Substitutions in a nanobody against a Nocardia thermonuclease family protein

The target, a thermonuclease family protein from Nocardia, possibly one domain of it: MSRVIDGDTVAILRDSSEVKIRMLGLDTPETEDPRTPVQCFGAEAAHHATALLAHKRVLVRPDPSQDRTDRYGRLLAYVWVDGALFNLDQIAQGFGYEYTYSPSHPYRYQREFHAAARYARAHDLGLWSPATCNGVTD

The starting nanobody, numbered sequentially like the target rather than by an antibody scheme: QVQLVESGGGLVRPGGSLRLSCAASGSVSSILSMGWYRQAPGKQRELVARILPVGNTKYADSVKGRFTISRDNAKNAVYLQMNSLKPEDTAVYYCNARRGNKRYNDYWGQGTQVTVSS

Folding the sequences together gives this model.
């Protein structure tokens, strides 16, 4: 794993070139788009991803039911680290929202991601806390 | 993609009330949040209120306690109840919908004029 770009986007080295991975089912607050202010809890989501993924071997698994890349050329994938699905971890701890691109083509873990989002909200975790963003990051 | 239709603007005396409505149509299933922004002449567009499908809200400090945002998820509609209106609330009010968390996924209505004058 080369670097963390955002809480939902990382880069890996493949043949001495960076390849960007956009994590399926996850939408963290924005920190790297110059067209928008840094969103509430965005730095926290990026720091959490760095703490868990930096300098680790990760398993990048696409979802056959989804496009391989987005319109920006980033690989759409699940990221596994230390036996855990990191995309899910970010949602469950309140570092991001669940995101469904196409409701008619649900991604593989959609039910689990919805449950994680409900759990994070119900327990005021991360961005859901009144002390942080009260669930609204912009 | 997403179309937003606002209604409910108008002229009202200070201290009065108005209710703005905005209905979304088109590709509405991935809308993360909806909200209201306003722009007074010579000023930048500013946030008034936002609401998530699950009900969480955010308000600008200048309207907190006077304005209430609500949402009907079945109709993909958002409402802004504006009470105790002041001349400073005079602006064009714009409905906004956002798919995902990124600003470039924003959709905007045409705007509706709210004028608070005696």
């Amino acid at each position: 794993m080369s670097r963390v770009i955002d809480g939902d986007t990382v880069a890996i080295l493949r043949d001495s070139s960076e390849v960007k991975i956009r994590m399926l089912g996850l939408d963290t607050p924005e920190t790297e788009d110059p067209r928008t202010p840094v969103q509430c809890f965005g730095a926290e989501a990026a720091h959490h991803a760095t703490a868990l993924l930096a300098h680790k071997r990760v398993l990048v698994r696409p979802d056959p039911s989804q496009d391989r890349t987005d319109r920006y050329g980033r690989l759409l994938a699940y990221v596994w680290v230390d036996g855990a699905l990191f995309n899910l971890d970010q949602i469950a701890q309140g570092f991001g929202y669940e995101y469904t691109y196409s409701p008619s083509h649900p991604y593989r873990y959609q039910r689990e991601f919805h449950a994680a989002a409900r759990y994070a909200r119900a327990h005021d975790l991360g961005l859901w806390s009144p002390a942080t963003c009260n669930g609204v990051t912009d | 993609q997403v179309q937003l239709v606002e209604s409910g603007g108008g002229l009202v005396r200070p201290g009065g009330s108005l209710r703005l409505s905005c209905a979304a149509s088109g590709s509405v299933s991935s809308i993360l949040s909806m909200g209201w922004y306003r722009q007074a002449p010579g000023k930048q567009r500013e946030l008034v209120a936002r609401i998530l499908p699950v009900g969480n809200t955010k308000y600008a400090d200048s309207v907190k306690g006077r304005f209430t945002i609500s949402r009907d998820n079945a109709k993909n509609a958002v409402y802004l109840q504006m009470n105790s209106l002041k001349p400073e609330d005079t602006a064009v009010y714009y409905c906004n919908a956002r798919r995902g968390n990124k600003r470039y996924n924003d959709y905007w209505g045409q705007g509706t004029q709210v004028t608070v004058s005696s």

Every structure and binding outcome here is a computed prediction, not a measurement.

Binder N101, in CDR3, hydrogen-bonds to target D27, Q39 and T137 and rests against target Y97. How should N101→D rank in binding against the incumbent, the best design so far, which here is the starting nanobody?

Prediction: Level with it, so the incumbent stays. The aspartate loses those bonds and only grazes target R74 and Y99. A negative charge may be unwelcome beside target D27, but the contacts do not explain why the loss costs so little.

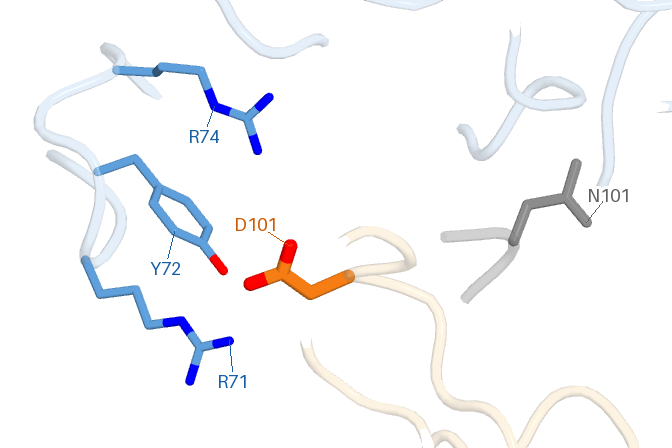
N101→D near target R71, Y72 and R74, with the old binder laid onto the new pose, the old side chain gray, the new one orange and target residues blue. Each close-up shows one of several predicted models, with close polar atoms joined by dashes; the text follows the consensus of the predictions, so the two can differ.

N101→Y puts an aromatic ring in place of the same asparagine. Is it expected to enhance affinity, reduce it or leave it unchanged?

Prediction: Affinity-neutral, and the asparagine stays. The tyrosine keeps the backbone bonds to target D27 and Q39 and the contact with Y97, but makes no side-chain hydrogen bonds. Binder L32 shifts from target Y97 to Y99, binder R50 reaches V136, and binder S29 leaves P103. These gains and losses may roughly cancel.

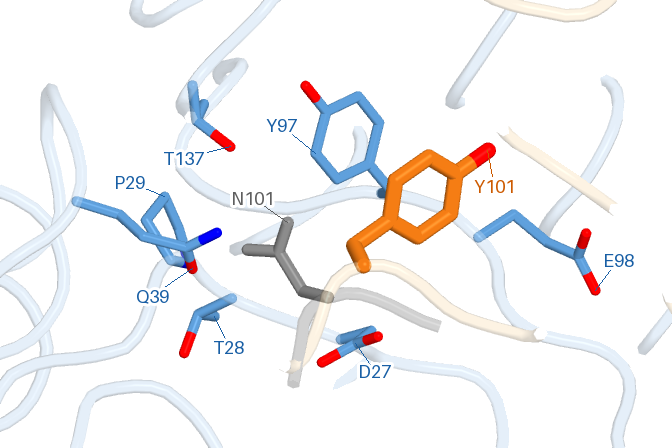
N101→Y with target D27, T28, P29, Q39, Y97, E98 and T137.

Binder S29, in CDR1, lies against target P103, while binder N105, in CDR3, only brushes target R71. Does S29→G/N105→D retain, exceed or fall short of the incumbent's binding?

Prediction: It exceeds it and becomes the incumbent. The new aspartate forms a salt bridge with target R71, the glycine has only slight contact with P103, and binder R50 gains a contact with V136. The charge pair is a plausible cause, but neither substitution is tried alone, so neither can take the credit.

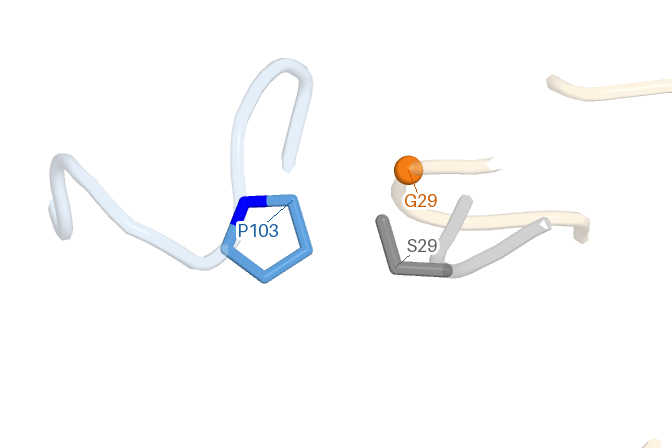
S29→G beside target P103.

Binder S30, in CDR1, hydrogen-bonds to the backbone of target T100. Would S30→T hurt how the binder holds the target?

Prediction: No, likely no real effect, and the serine stays. Threonine also has a hydroxyl and makes the same bond. Its extra methyl group apparently neither adds a useful contact nor gets in the way.

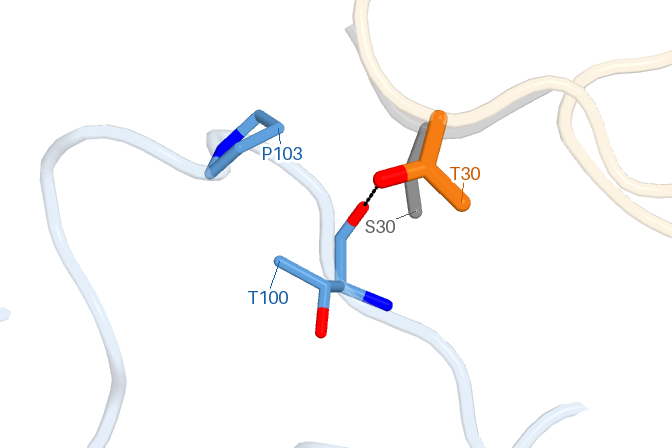
S30→T with target T100 and P103.

Binder N56, in CDR2, hydrogen-bonds to target R121 and the backbone of N134, and leans on W128. Is N56→S a gain or a loss for binding?

Prediction: Seemingly a large loss, and the mutant is dropped. It cannot be placed on the target with confidence, so there are no new contacts to read. An asparagine amide can donate and accept hydrogen bonds at once, and serine is probably too short to span the same partners.

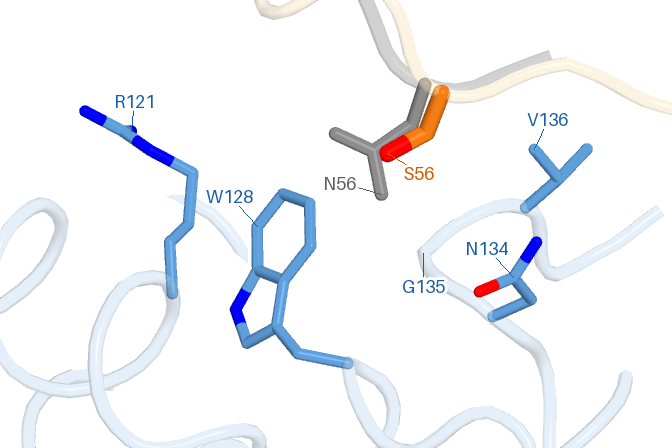
N56→S with target R121, W128, N134, G135 and V136.

Binder L52, in CDR2, sits against target W128 and V136, and binder D105 pairs with target R71. Where should L52→D/D105→E rank relative to the incumbent?

Prediction: Far below it, with no reliable bound structure, so neither substitution is kept. Pressing a carboxylate against a hydrophobic patch is usually costly, which makes L52→D the likelier cause. The longer acid at 105 could also contribute, and this mutant cannot separate them.

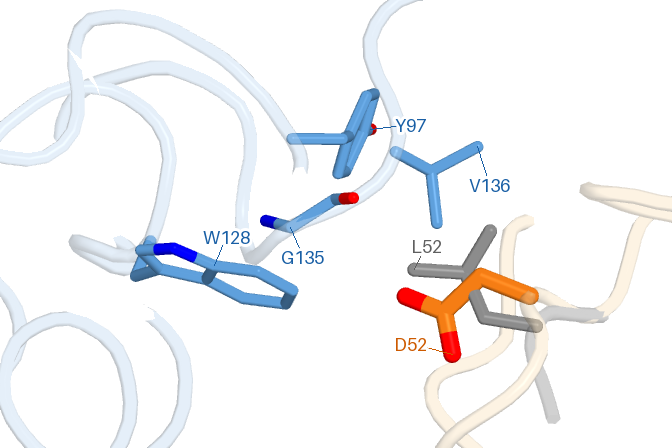
L52→D with target Y97, W128, G135 and V136, the mutant laid onto the earlier design's pose.

In the current incumbent, binder N101 hydrogen-bonds to target D27 through its own backbone, bonds to the backbone of T28 and touches Q39. Should N101→T be classed as enhancing, reducing or neutral for affinity?

Prediction: Affinity-enhancing, and the threonine joins G29 and D105 in the new incumbent. Its backbone bonds to target D27 and Q39, its hydroxyl bonds to D27, and the bond to the T28 backbone persists. It also nestles against T28, P29 and Y97. A compact side chain offering both a hydroxyl and a methyl seems to suit this partly polar, partly hydrophobic site.

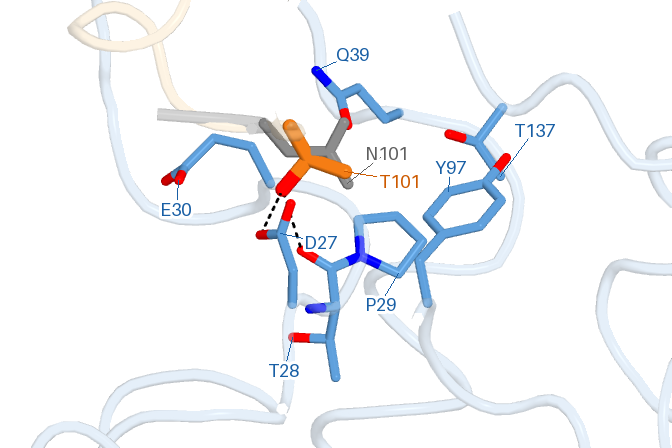
N101→T with target D27, T28, P29, E30, Q39, Y97 and T137.

Binder K102, in CDR3, forms salt bridges with target D8 and D27 and bonds to the backbone of T28, though it also lies near the positive R22. Does K102→S match, surpass or fall short of the incumbent's binding?

Prediction: It falls far short and is set aside, with no convincing placement on the target. Serine has neither the reach nor the charge to engage the acidic cluster. Any relief from repulsion by R22 appears small beside that loss.

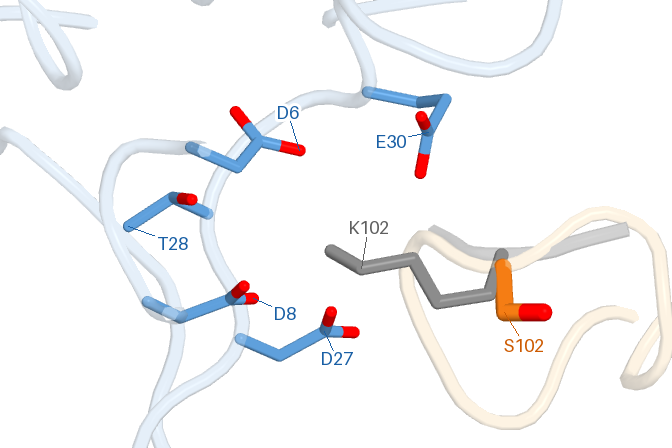
K102→S with target D6, D8, D27, T28 and E30, the mutant laid onto the earlier design's pose.

K102→Y replaces the same salt-bridging lysine with a large, uncharged side chain. Would it hurt binding?

Prediction: Yes, badly, so the lysine stays. The tyrosine merely skims target R22 and Y72, and neighbouring binder T101 loses contact with T28 and P29. A new hydrogen bond from binder S33 to target D138 does not compensate. Since both small and large neutral replacements fare poorly, the positive charge is probably what matters.

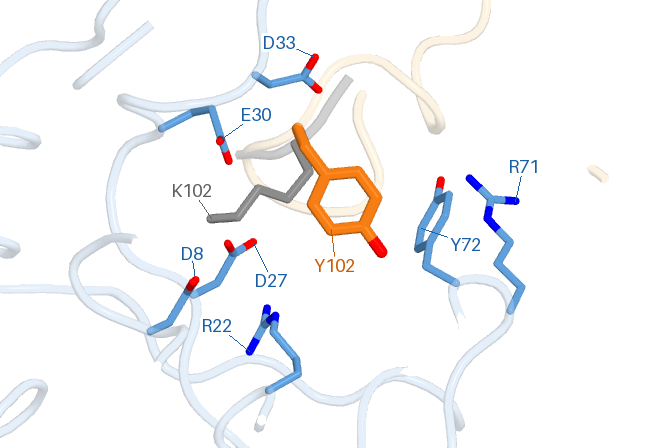
K102→Y with target D8, R22, D27, E30, D33, R71 and Y72.

Binder V54, in CDR2, touches target R121 and W128 and bonds to R121 through its backbone. Binder Y104, in CDR3, lies against target Y72 and hydrogen-bonds to R74. Does V54→P/Y104→H amount to a gain or a loss?

Prediction: Seemingly a loss, and the incumbent stands. Proline keeps the valine's contacts, and binder L52 gains one with target Y97. Histidine still touches Y72 and now hydrogen-bonds to it, but gives up R74. The lost bond or a stiffer CDR2 could be responsible, and the pair leaves that open.

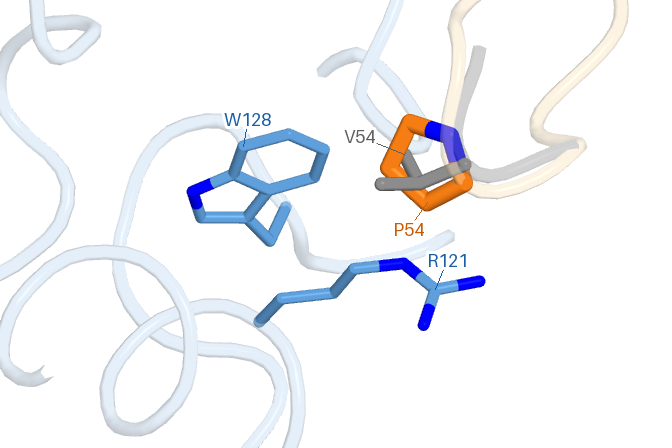
V54→P with target R121 and W128.

Binder L32, in CDR1, rests on target Y97. How should L32→F rank against the incumbent?

Prediction: Below it, so the leucine is retained. Phenylalanine still meets Y97, and binder N56, K58 and K102 pick up contacts. However, binder S30 loses its bond to the target T100 backbone, binder R50 loses its close fit against D138, and binder T101 leaves T28. The larger ring may nudge the whole binder out of its preferred seat.

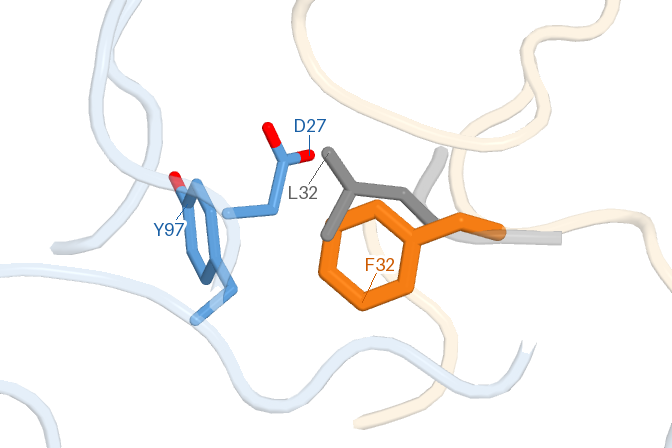
L32→F with target D27 and Y97.

Binder G100, in CDR3, makes only glancing contact with target D27 and Y99. Is G100→P likely to raise affinity, lower it or make no difference?

Prediction: Strongly affinity-reducing, and the glycine stays. Proline fits more closely against D27 and Y99, and binder S33 and N56 gain contacts. Yet binder T101 loses its backbone bond and packing with D27, and binder R99 loses its bond to the backbone of target Y101. Proline's restricted backbone probably distorts the loop that positions these neighbours.

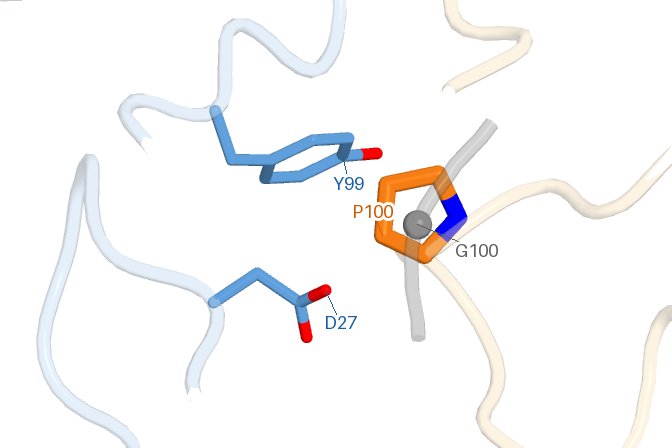
G100→P with target D27 and Y99.

Binder D106, in CDR3, has no steady contact with the target. Does D106→A keep, exceed or fall short of the incumbent's binding?

Prediction: It exceeds it and takes over as incumbent. Alanine makes no steady contact either, so the contacts do not explain the gain. Removing a negative charge from a loop that faces acidic residues might help, as might a change in the loop's preferred shape.

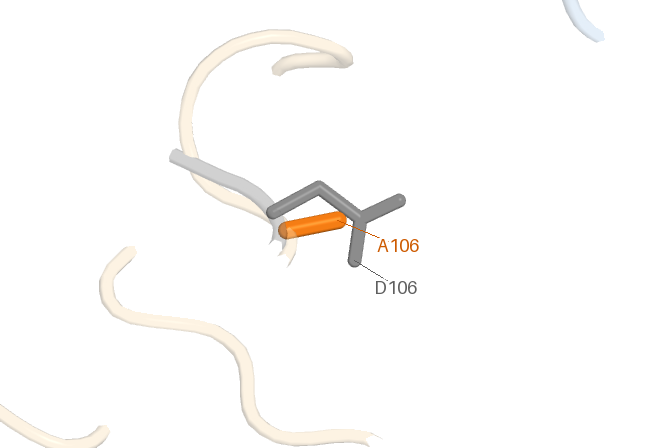
D106→A, with no target residue close enough to be drawn.

Binder K58, in CDR2, touches target V136. Would K58→L weaken the binder's hold?

Prediction: Yes, it is expected to hurt, and the lysine stays. Leucine keeps the V136 contact, so no lost contact accounts for the result. The lysine's charge may favor nearby target D138, an attraction that leucine cannot supply.

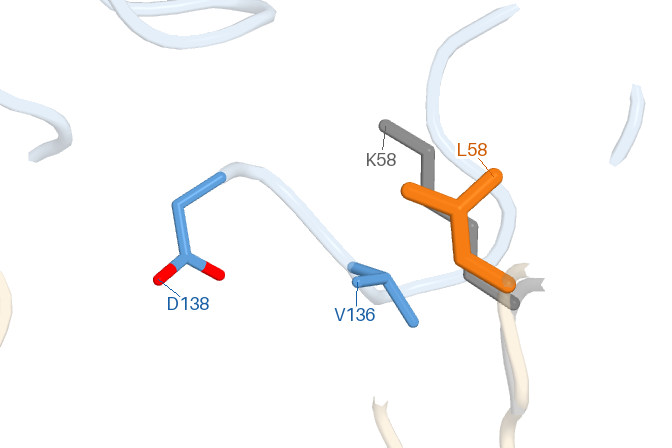
K58→L with target V136 and D138.

Binder L52 lies against target W128, while binder T101 bonds to target D27, T28 and Q39 and touches P29 and Y97. Is L52→G/T101→I a gain or a loss for binding?

Prediction: Seemingly a large loss, with no trustworthy model of the complex, and both substitutions are discarded. Glycine removes the side chain that covers W128, and isoleucine trades the threonine hydroxyl for hydrophobic bulk. Either could be damaging.

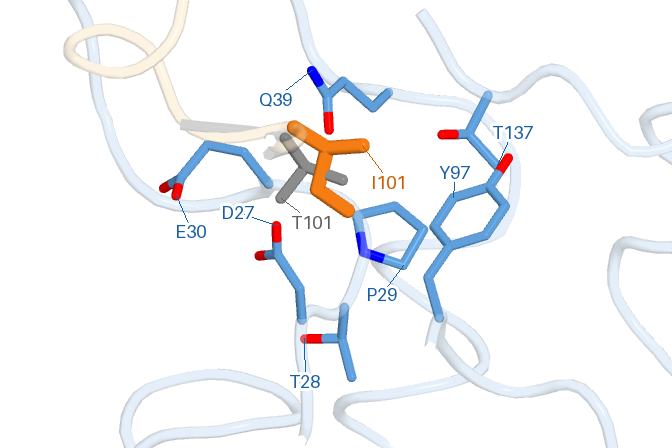
T101→I with target D27, T28, P29, E30, Q39, Y97 and T137.

T101→V keeps the threonine's shape but puts a methyl in place of the hydroxyl that bonds to target D27. Where should it rank against the incumbent?

Prediction: Far below it, so the threonine stays. Valine keeps the backbone bonds to D27 and Q39 but loses the side-chain bond to D27 and the bond to the T28 backbone. Binder V54 and N56 also lose their bonds to target R121, despite new contacts from binder L52 and D105. The hydroxyl probably helps seat this branched side chain and, with it, the binder. It is not a universal requirement, since aspartate and tyrosine stand in for asparagine in the starting design without such bonds.

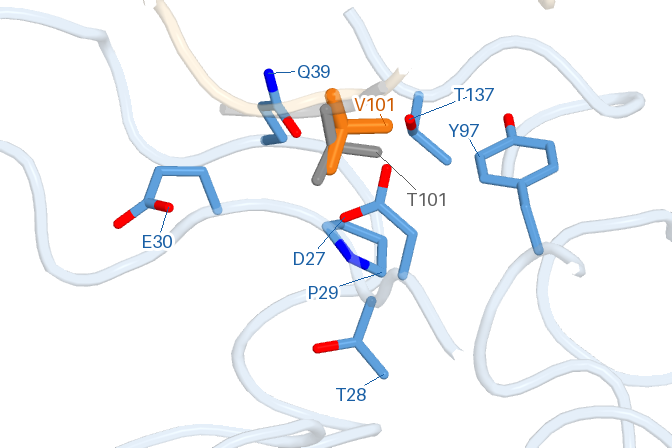
T101→V with target D27, T28, P29, E30, Q39, Y97 and T137.

The best design overall carries S29→G/N101→T/N105→D/D106→A. It is predicted to bind far better than the starting nanobody, with a moderately confident interface.

Its sequence: QVQLVESGGGLVRPGGSLRLSCAASGSVGSILSMGWYRQAPGKQRELVARILPVGNTKYADSVKGRFTISRDNAKNAVYLQMNSLKPEDTAVYYCNARRGTKRYDAYWGQGTQVTVSS

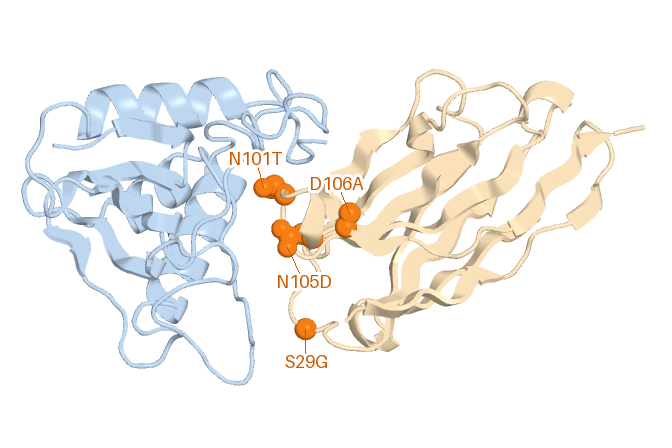
The whole final complex, with the target pale blue, the binder pale orange and the side chains that differ from the start as orange spheres.

The predictions favor a binder that engages two regions of this target. At the acidic patch, they favor a long, positive side chain at binder 102, where lysine pairs with target D8, D27 and E30. Beside it, threonine is the best residue tried at 101, bonding to D27 and fitting against P29 and Y97, and glycine is preferred to proline at 100.

Around target R121 and W128, they favor an amide at binder 56 and, less certainly, leucine at 52, which is only changed in pairs. They also favor leucine over phenylalanine at 32 and lysine over leucine at 58. Binder R50 and R98 form salt bridges with target D138, though neither is tested.

Alanine is favored over aspartate at 106 for unclear reasons. G29 and D105 are supported only together, and in the final model D105 lies near the like-charged target D27 with no bridge to R71. The changes the predictions most clearly disfavor are removing the charge at 102, shortening 56 to serine, putting proline at 100 and replacing the threonine hydroxyl at 101 with a methyl.